Side-chain substitutions in a minibinder against a Marseilleviridae HIRAN domain

The target was a HIRAN domain-containing protein from Marseilleviridae, possibly one domain of it: MDKVNSLLAKKKFGKAYALLRVGDVVVIQKKGEKFPEEETEIVLSKTEGKLTTFYGSMFGYLPRDTSEILRVVGHEENAEERFGFVLE

The starting minibinder was: MSRLKRNLEVFKLALKLVDELKAKGPNARTLKGEYDDGNVSIEVEVEKDSNGDIKKVYVNVYIDGEVISFYFYEESVKDLLKVAEKKVRKQ

Backbone model:
């Protein structure tokens, strides 16, 4: 957690992406906002340098770039099983 | 059929409806479908980008007298299918 957060703070997003895990709980800064808002999402997949995350407040599945992650704040074990599809 | 397998088939039906919307022209934004002889009803609504391409998909699933709602982005479809299929295999 500390190493990936250090890399994110240094904007070393390629290295941070390599250390991110499925199940990591991440704080996202919404891009394009004049006054940035933060939200918490869970990493569900890593594919070809991109992320797909789960936003539980609205049952949303969002594409994310590592550059949108401010920090990792936790980790959810079995995130794919618990959040991978809402129709349970 | 297990609930996980049914849920994967329902998701695939939602994707089929989205593909049908692509063929219906720029003003078509919603489509409805049924699964399991009408025991499951699905409604999709799409948001399009500035080029008219589908960007975001909202889904309502009516099953067992309840409604389940979620959304996803078109660019995440391959990842979501992969996650859902992995979950079914682990059952």
């Amino acid at each position: 957690m500390d190493k990936v957060n250090s890399l994110l703070a240094k904007k070393k997003f390629g290295k941070a992406y390599a250390l991110l895990r499925v199940g990591d709980v991440v704080v996202i800064q919404k891009k394009g906002e004049k006054f940035p808002e933060e939200e918490t999402e869970i990493v569900l997949s890593k594919t070809e340098g991109k992320l797909t995350t789960f936003y539980g407040s609205m049952f949303g599945y969002l594409p994310r770039d590592t550059s949108e992650i401010l920090r990792v704040v936790g980790h959810e074990e079995n995130a794919e099983e618990r959040f991978g599809f809402v129709l349970e | 059929m297990s609930r996980l397998k049914r849920n994967l088939e329902v998701f695939k039906l939602a994707l089929k409806l989205v593909d049908e919307l692509k063929a219906k022209g720029p003003n078509a934004r919603t489509l409805k479908g049924e699964y399991d002889d009408g025991n499951v009803s699905i409604e999709v609504e799409v948001e399009k980008d500035s080029n008219g391409d589908i960007k975001k998909v909202y889904v309502n699933v009516y099953i067992d007298g309840e409604v389940i709602s979620f959304y996803f982005y078109e660019e995440s479809v391959k990842d979501l299918l992969k996650v859902a299929e992995k979950k079914v295999r682990k059952q």

All structures and binding effects described here were predicted by computer, not measured.

Round 1. Phe70Trp and Phe72Ile altered the binder's fourth strand, where Phe70 lay against target Phe59, Val86 and Leu87, and Phe72 grazed target Tyr61. The binder carrying them was predicted to bind far less well than the parent sequence, meaning the best design so far. No reliable complex emerged. Tryptophan may have been too bulky for this hydrophobic patch, though either substitution could have been responsible.

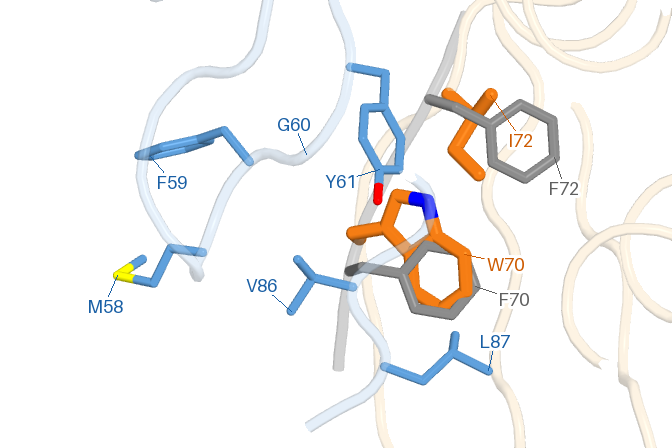
Phe70Trp and Phe72Ile near target Phe59, Tyr61, Val86 and Leu87, with old side chains gray, new ones orange and target residues blue. Only one of the repeated predictions is pictured each time, with dashes for its possible hydrogen bonds; the text follows the consensus of the predictions, so the two can differ.

Round 2. Leu4Arg changed the binder's first helix, and Ser76Met and Lys87Arg its second. Leu4 had touched target Glu88, while Ser76 brushed target Thr52 and residues 61 to 63. Lys87 had formed a salt bridge with target Glu88 and a hydrogen bond to the target's Glu81 backbone. The substitutions were expected to weaken the complex. The binder's placement became uncertain, so adding arginine near acidic residues was apparently not enough.

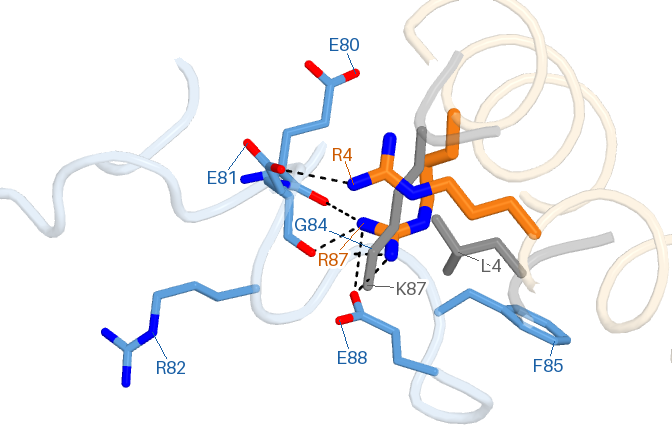
Lys87Arg and Leu4Arg with target Glu80, Glu81 and Glu88.

Round 3. Phe72Val and Leu80Trp replaced two binder neighbors of target Tyr61, which Phe72 skimmed and Leu80 pressed against. With them, predicted binding came out much weaker than for the parent sequence. No dependable pose was found, perhaps because tryptophan needed more room than the space beside the tyrosine offered.

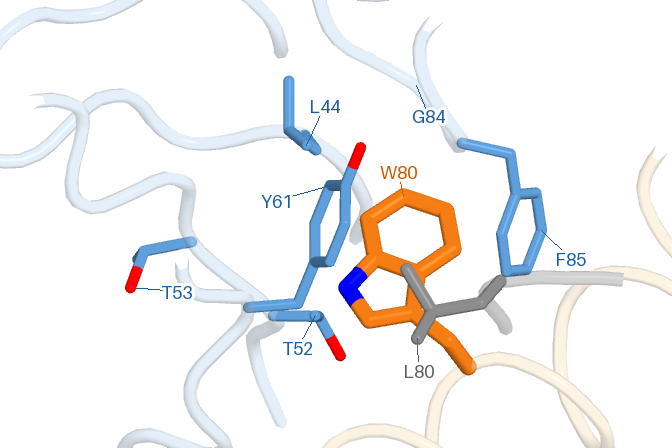
Leu80Trp among target Leu44, Tyr61, Gly84 and Phe85.

Round 4. Glu75Arg and Lys86Met lay in the binder's second helix. Glu75 had rested on target Pro63, and Lys86 had made a salt bridge with target Glu80. This variant fell far short of the parent sequence in modelled binding and had no convincing pose. Methionine cannot form that salt bridge, and arginine reversed a charge, so both were plausible causes.

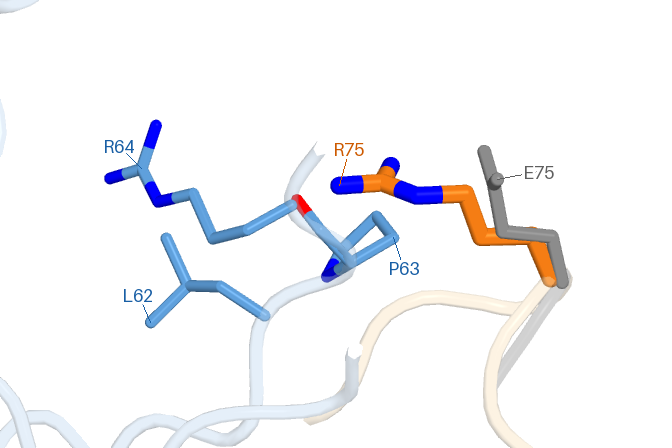
Glu75Arg, laid onto the earlier design's pose, beside target Leu62, Pro63 and Arg64.

Round 5. Val83Ile and Lys87Leu affected the same helix. Val83 had touched target Glu80 and Gly84, and Lys87 had engaged target Glu81 and Glu88. The pair was expected to strengthen the complex and was carried forward. Ile83 reached target Leu44 and Glu80, while Leu87 lay along target Glu80 and Glu81. Binder Ser76 gained a hydrogen bond to target Thr52, and binder Tyr71 met target Leu62, although Leu4, Asn7 and Phe70 each lost a contact. Better nonpolar packing, including against the glutamates' carbon stems, probably outweighed the lysine's lost polar bonds.

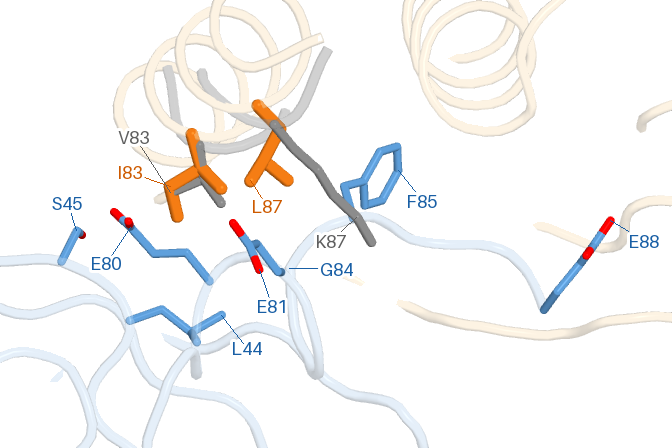
Lys87Leu and Val83Ile with target Leu44, Glu80, Glu81 and Glu88.

Round 6. Lys86Met and Leu87Glu replaced the binder's salt bridge partner for target Glu80 and the leucine lying on target Glu80 and Glu81. Computed binding came out far weaker than for the parent sequence, with no trustworthy pose. Removing a positive charge and adding a negative one beside two glutamates likely caused repulsion.

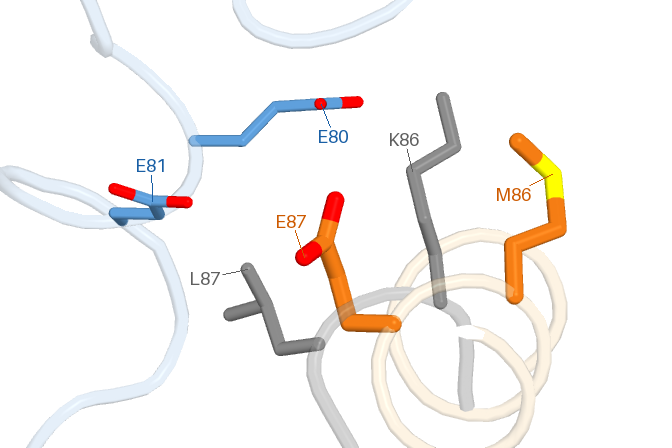
Leu87Glu and Lys86Met, laid onto the earlier design's pose, facing target Glu80 and Glu81.

Round 7. Leu4Asn, Phe70Met and Tyr73His came together. Binder Leu4 no longer had a steady partner, Phe70 touched target Phe59 and Leu87, and Tyr73 paired its backbone with target Tyr61 while contacting target Leu62 and Pro63. The variant outperformed the parent sequence in predicted binding and replaced it. Asn4 made no steady contact, and His73 kept the tyrosine's partners. Met70 touched target Phe59 and Phe85, and binder Ile68 also reached Phe59. Flexible methionine may have fitted better between these rings, but its contribution was not isolated.

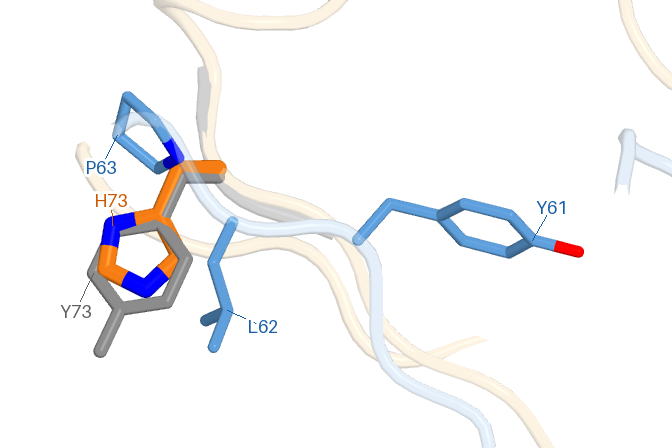
Tyr73His beside target Tyr61, Leu62 and Pro63.

Round 8. Asn7His and Phe11Glu changed the binder's first helix, and Glu75Ser its second. Asn7 had touched target Val86 and hydrogen bonded to the target's Leu87 backbone, Phe11 had leaned on target Phe85, and Glu75 on target Pro63. The set was expected to weaken the complex greatly, and no clear binding mode remained. A charge against Phe85 was a likely liability, and histidine may not have reproduced the asparagine's bond.

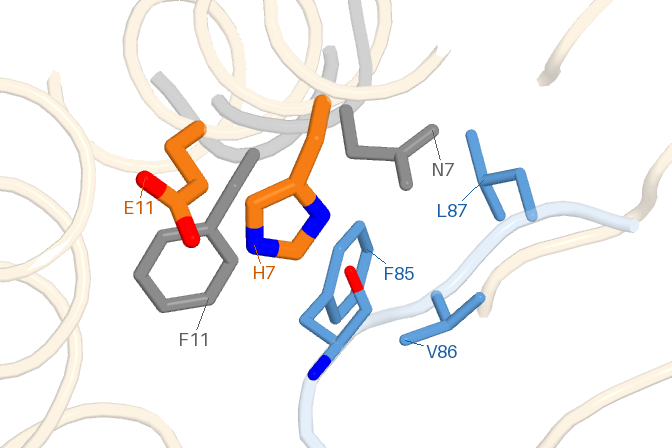
Asn7His and Phe11Glu, laid onto the earlier design's pose, near target Phe85, Val86 and Leu87.

Round 9. Ile68Val and Phe72Arg altered the fourth strand, where binder Ile68 touched target Phe59 and Leu87 and binder Phe72 now sat against target Tyr61. Predicted binding came out much weaker than for the parent sequence, and the pose was unreliable. Valine would shorten one hydrophobic contact, while arginine may have buried a charge at the other.

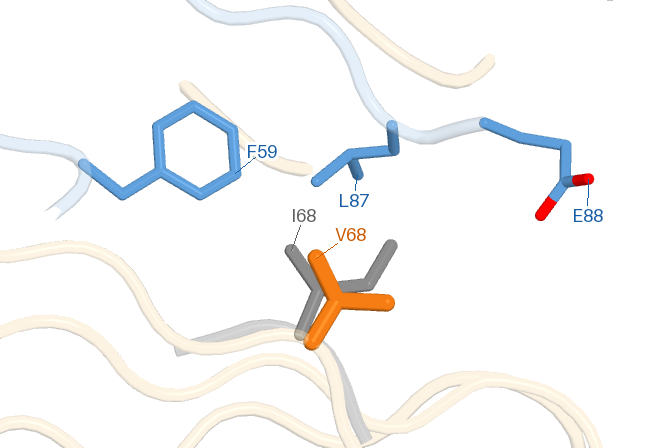
Ile68Val, laid onto the earlier design's pose, near target Phe59, Leu87 and Glu88.

Round 10. Phe72Ile changed the binder's contact with target Tyr61, and Lys90Glu replaced a second-helix residue that only grazed target Glu81. This binder surpassed the parent sequence in modelled binding, and both substitutions were kept. Ile72 still touched Tyr61, now joined by binder Met70 and Ser76, while Glu90 had no steady partner. Binder Val10 gained target Phe85, and binder Leu87 lost target Glu80. The smaller, strand-friendly isoleucine may have let its neighbors close around the tyrosine. Its presence here also cast suspicion on Phe70Trp in round 1, although the surrounding sequence differed.

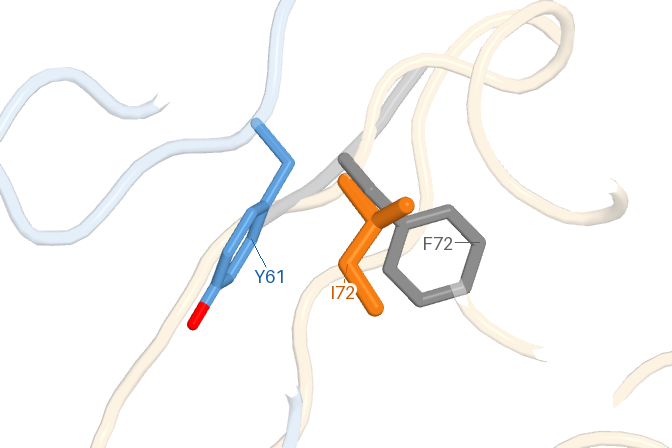
Phe72Ile beside target Tyr61.

Round 11. Ser69Leu and Met70Leu were adjacent on the fourth strand. Binder Ser69 had skimmed target Phe59, while Met70 had nestled among target Phe59, Tyr61 and Phe85. The pair was expected to weaken the complex sharply. Leu69 still only skimmed Phe59, and Leu70 hardly reached Phe59 or Tyr61 and lost Phe85. Binder Ile68 also left Phe59, and binder Ser76 lost a hydrogen bond to the target's Leu62 backbone. Leucine probably lacked the reach of methionine or phenylalanine at position 70.

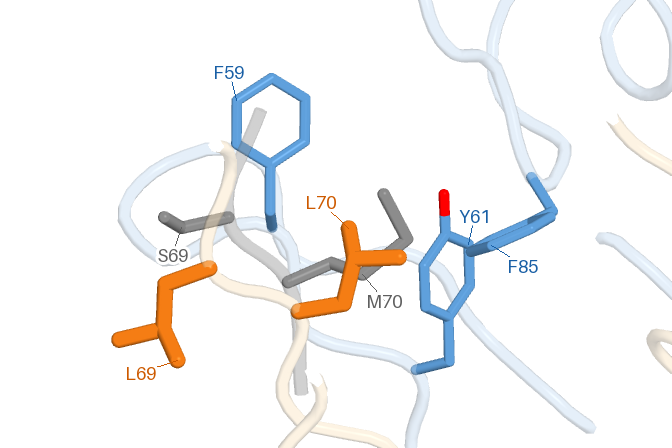
Met70Leu and Ser69Leu with target Phe59, Tyr61 and Phe85.

Round 12. Asn7Asp, Val10Glu and Ile83Phe spanned both binder helices. Asn7 had bonded to the target's Leu87 backbone, Val10 had touched target Phe85 and Leu87, and Ile83 had met target Leu44 and Glu80. Computed binding came out far below that of the parent sequence, without a credible pose. Two acids likely suited this hydrophobic stretch poorly, and phenylalanine may have crowded position 83.

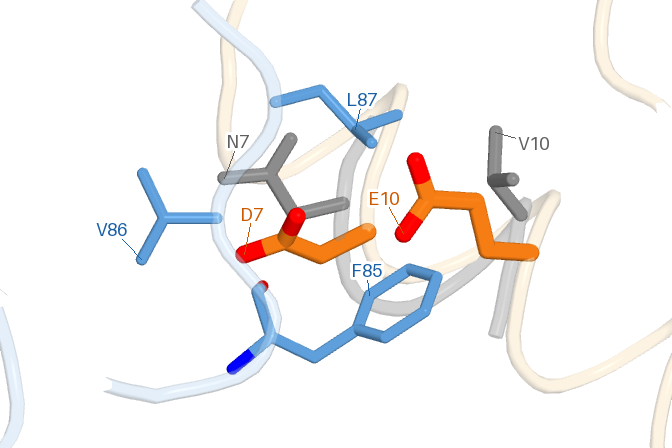
Asn7Asp and Val10Glu, laid onto the earlier design's pose, near target Phe85, Val86 and Leu87.

Round 13. Ser69Glu, His73Glu and Ile83Leu replaced binder residues that respectively brushed target Phe59, paired with target Tyr61 beside Pro63, and touched target Leu44 and Glu80. The variant was predicted to underperform the parent sequence by a wide margin. Glu69 made only glancing contacts and Glu73 kept the backbone pairing, but Leu83 missed Leu44. Binder Tyr71 lost its packing on Phe59, and binder Ser76 lost Tyr61 and its bond to target Leu62. The interface seemed to loosen, possibly because position 83 needs the early branching that valine and isoleucine share.

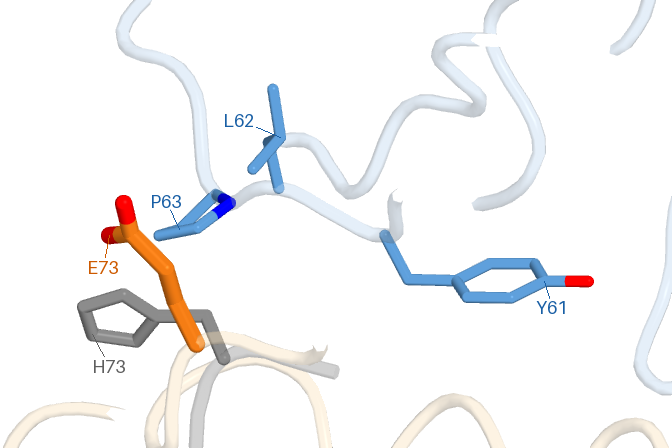
His73Glu beside target Tyr61, Leu62 and Pro63.

Round 14. Leu80Arg and Ile83Phe lay a turn apart on the second helix. Binder Leu80 had contacted target Tyr61 and Gly84, and binder Ile83 target Leu44 and Glu80. They were expected to weaken the complex severely, and no firm pose was obtained. Both new side chains were larger, suggesting, as in rounds 3 and 12, that this face had little spare room.

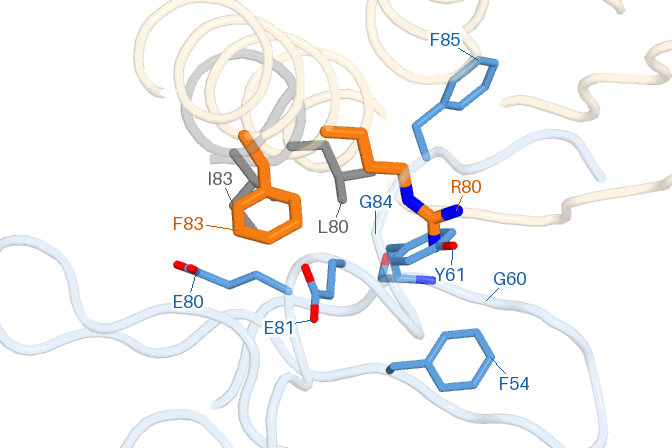
Leu80Arg and Ile83Phe, laid onto the earlier design's pose, near target Tyr61, Glu80, Gly84 and Phe85.

Round 15. Glu75Ile and Ile83Thr changed the binder's contacts with target Pro63 and with target Leu44 and Glu80, respectively. Modelled binding came out much weaker than for the parent sequence, and the placement was doubtful. Threonine branches early but is polar, so probably made a poor partner for Leu44. Every replacement of Glu75 had also accompanied a predicted loss, though the contacts did not explain why.

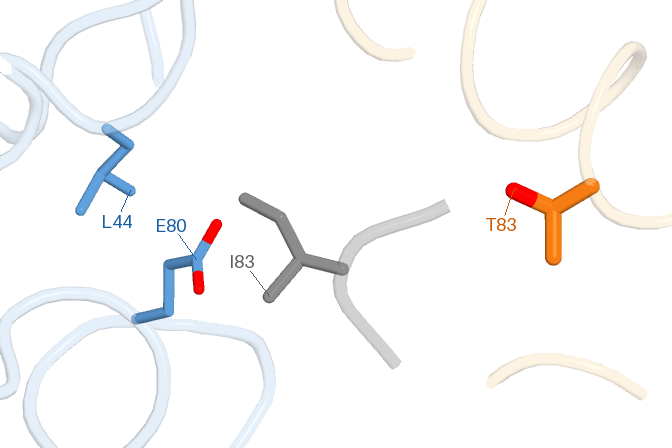
Ile83Thr, laid onto the earlier design's pose, facing target Leu44 and Glu80.

Round 16. Val10Ile and Ser76Arg changed one residue in each helix. Binder Val10 had touched target Phe85 and Leu87, while binder Ser76 sat against target Tyr61 and hydrogen bonded to target Thr52 and the Leu62 backbone. This binder trailed the parent sequence badly in predicted binding and lacked a settled pose. The isoleucine was a conservative change, so fitting arginine into a serine-sized space was the likelier problem.

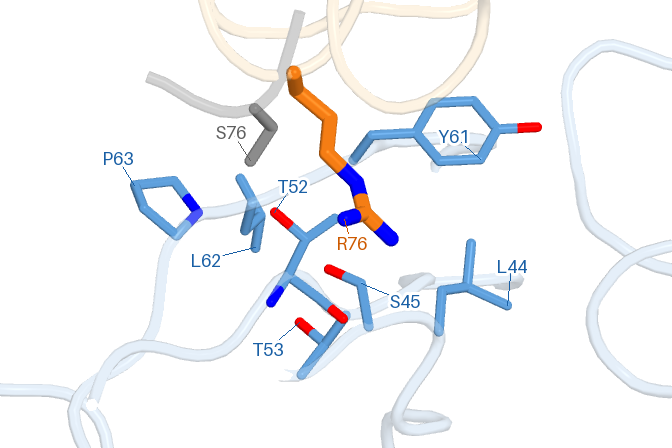
Ser76Arg, laid onto the earlier design's pose, among target Thr52, Tyr61, Leu62 and Pro63.

Round 17. Met70Asn and Ser76Leu replaced the binder's methionine among target Phe59, Tyr61 and Phe85, and its serine bonded to target Thr52 and Leu62. The pair was expected to weaken the complex greatly, and no reliable structure resulted. Asparagine was probably too short and polar for the aromatic cluster, while leucine added bulk and could not make the serine's hydrogen bonds.

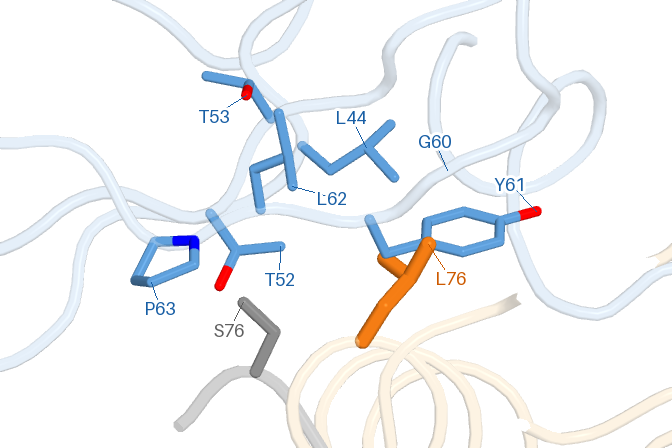
Ser76Leu, laid onto the earlier design's pose, among target Thr52, Tyr61, Leu62 and Pro63.

The best design came from round 10 and carried Leu4Asn, Phe70Met, Phe72Ile, Tyr73His, Val83Ile, Lys87Leu and Lys90Glu. It had a confidently modelled interface and was predicted to bind far better than the start. Its sequence was: MSRNKRNLEVFKLALKLVDELKAKGPNARTLKGEYDDGNVSIEVEVEKDSNGDIKKVYVNVYIDGEVISMYIHEESVKDLLKIAEKLVREQ

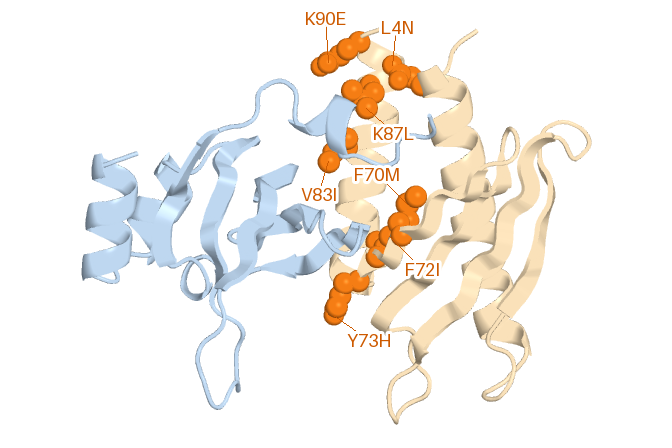
The final complex, with the target pale blue, the binder pale orange and side chains that differ from the start as orange spheres.

The predictions favored a binder strand whose backbone paired with target Phe59 and Tyr61 through positions 71 and 73, with Tyr71 covering target residues 58 to 60 and Leu62. Around it they favored hydrophobic side chains that fitted closely: long, flexible Met70 among the target's aromatic rings, Ile72 and Leu80 on target Tyr61, and Val10, Phe11, Val61 and Ile68 over the patch formed by target Phe59, Phe85 and Leu87. Binder Arg6 and Asn7 bonded to the target's Leu87 backbone.

On the second helix, they favored Glu75 on target Pro63, a small hydrogen-bonding Ser76, and Asp79 bonded to target Ser45, Thr47 and Thr52. Farther along, they favored Ile83 reaching target Leu44, a positive Lys86 at target Glu80, and a nonpolar Leu87 along target Glu81. They disfavored extra bulk at binder positions 76, 80 and 83, tryptophan or shorter side chains at 70, charges on the hydrophobic patch, and an acid at 87 facing the target's glutamates. Because substitutions always came in groups, each preference remained an inference about its position.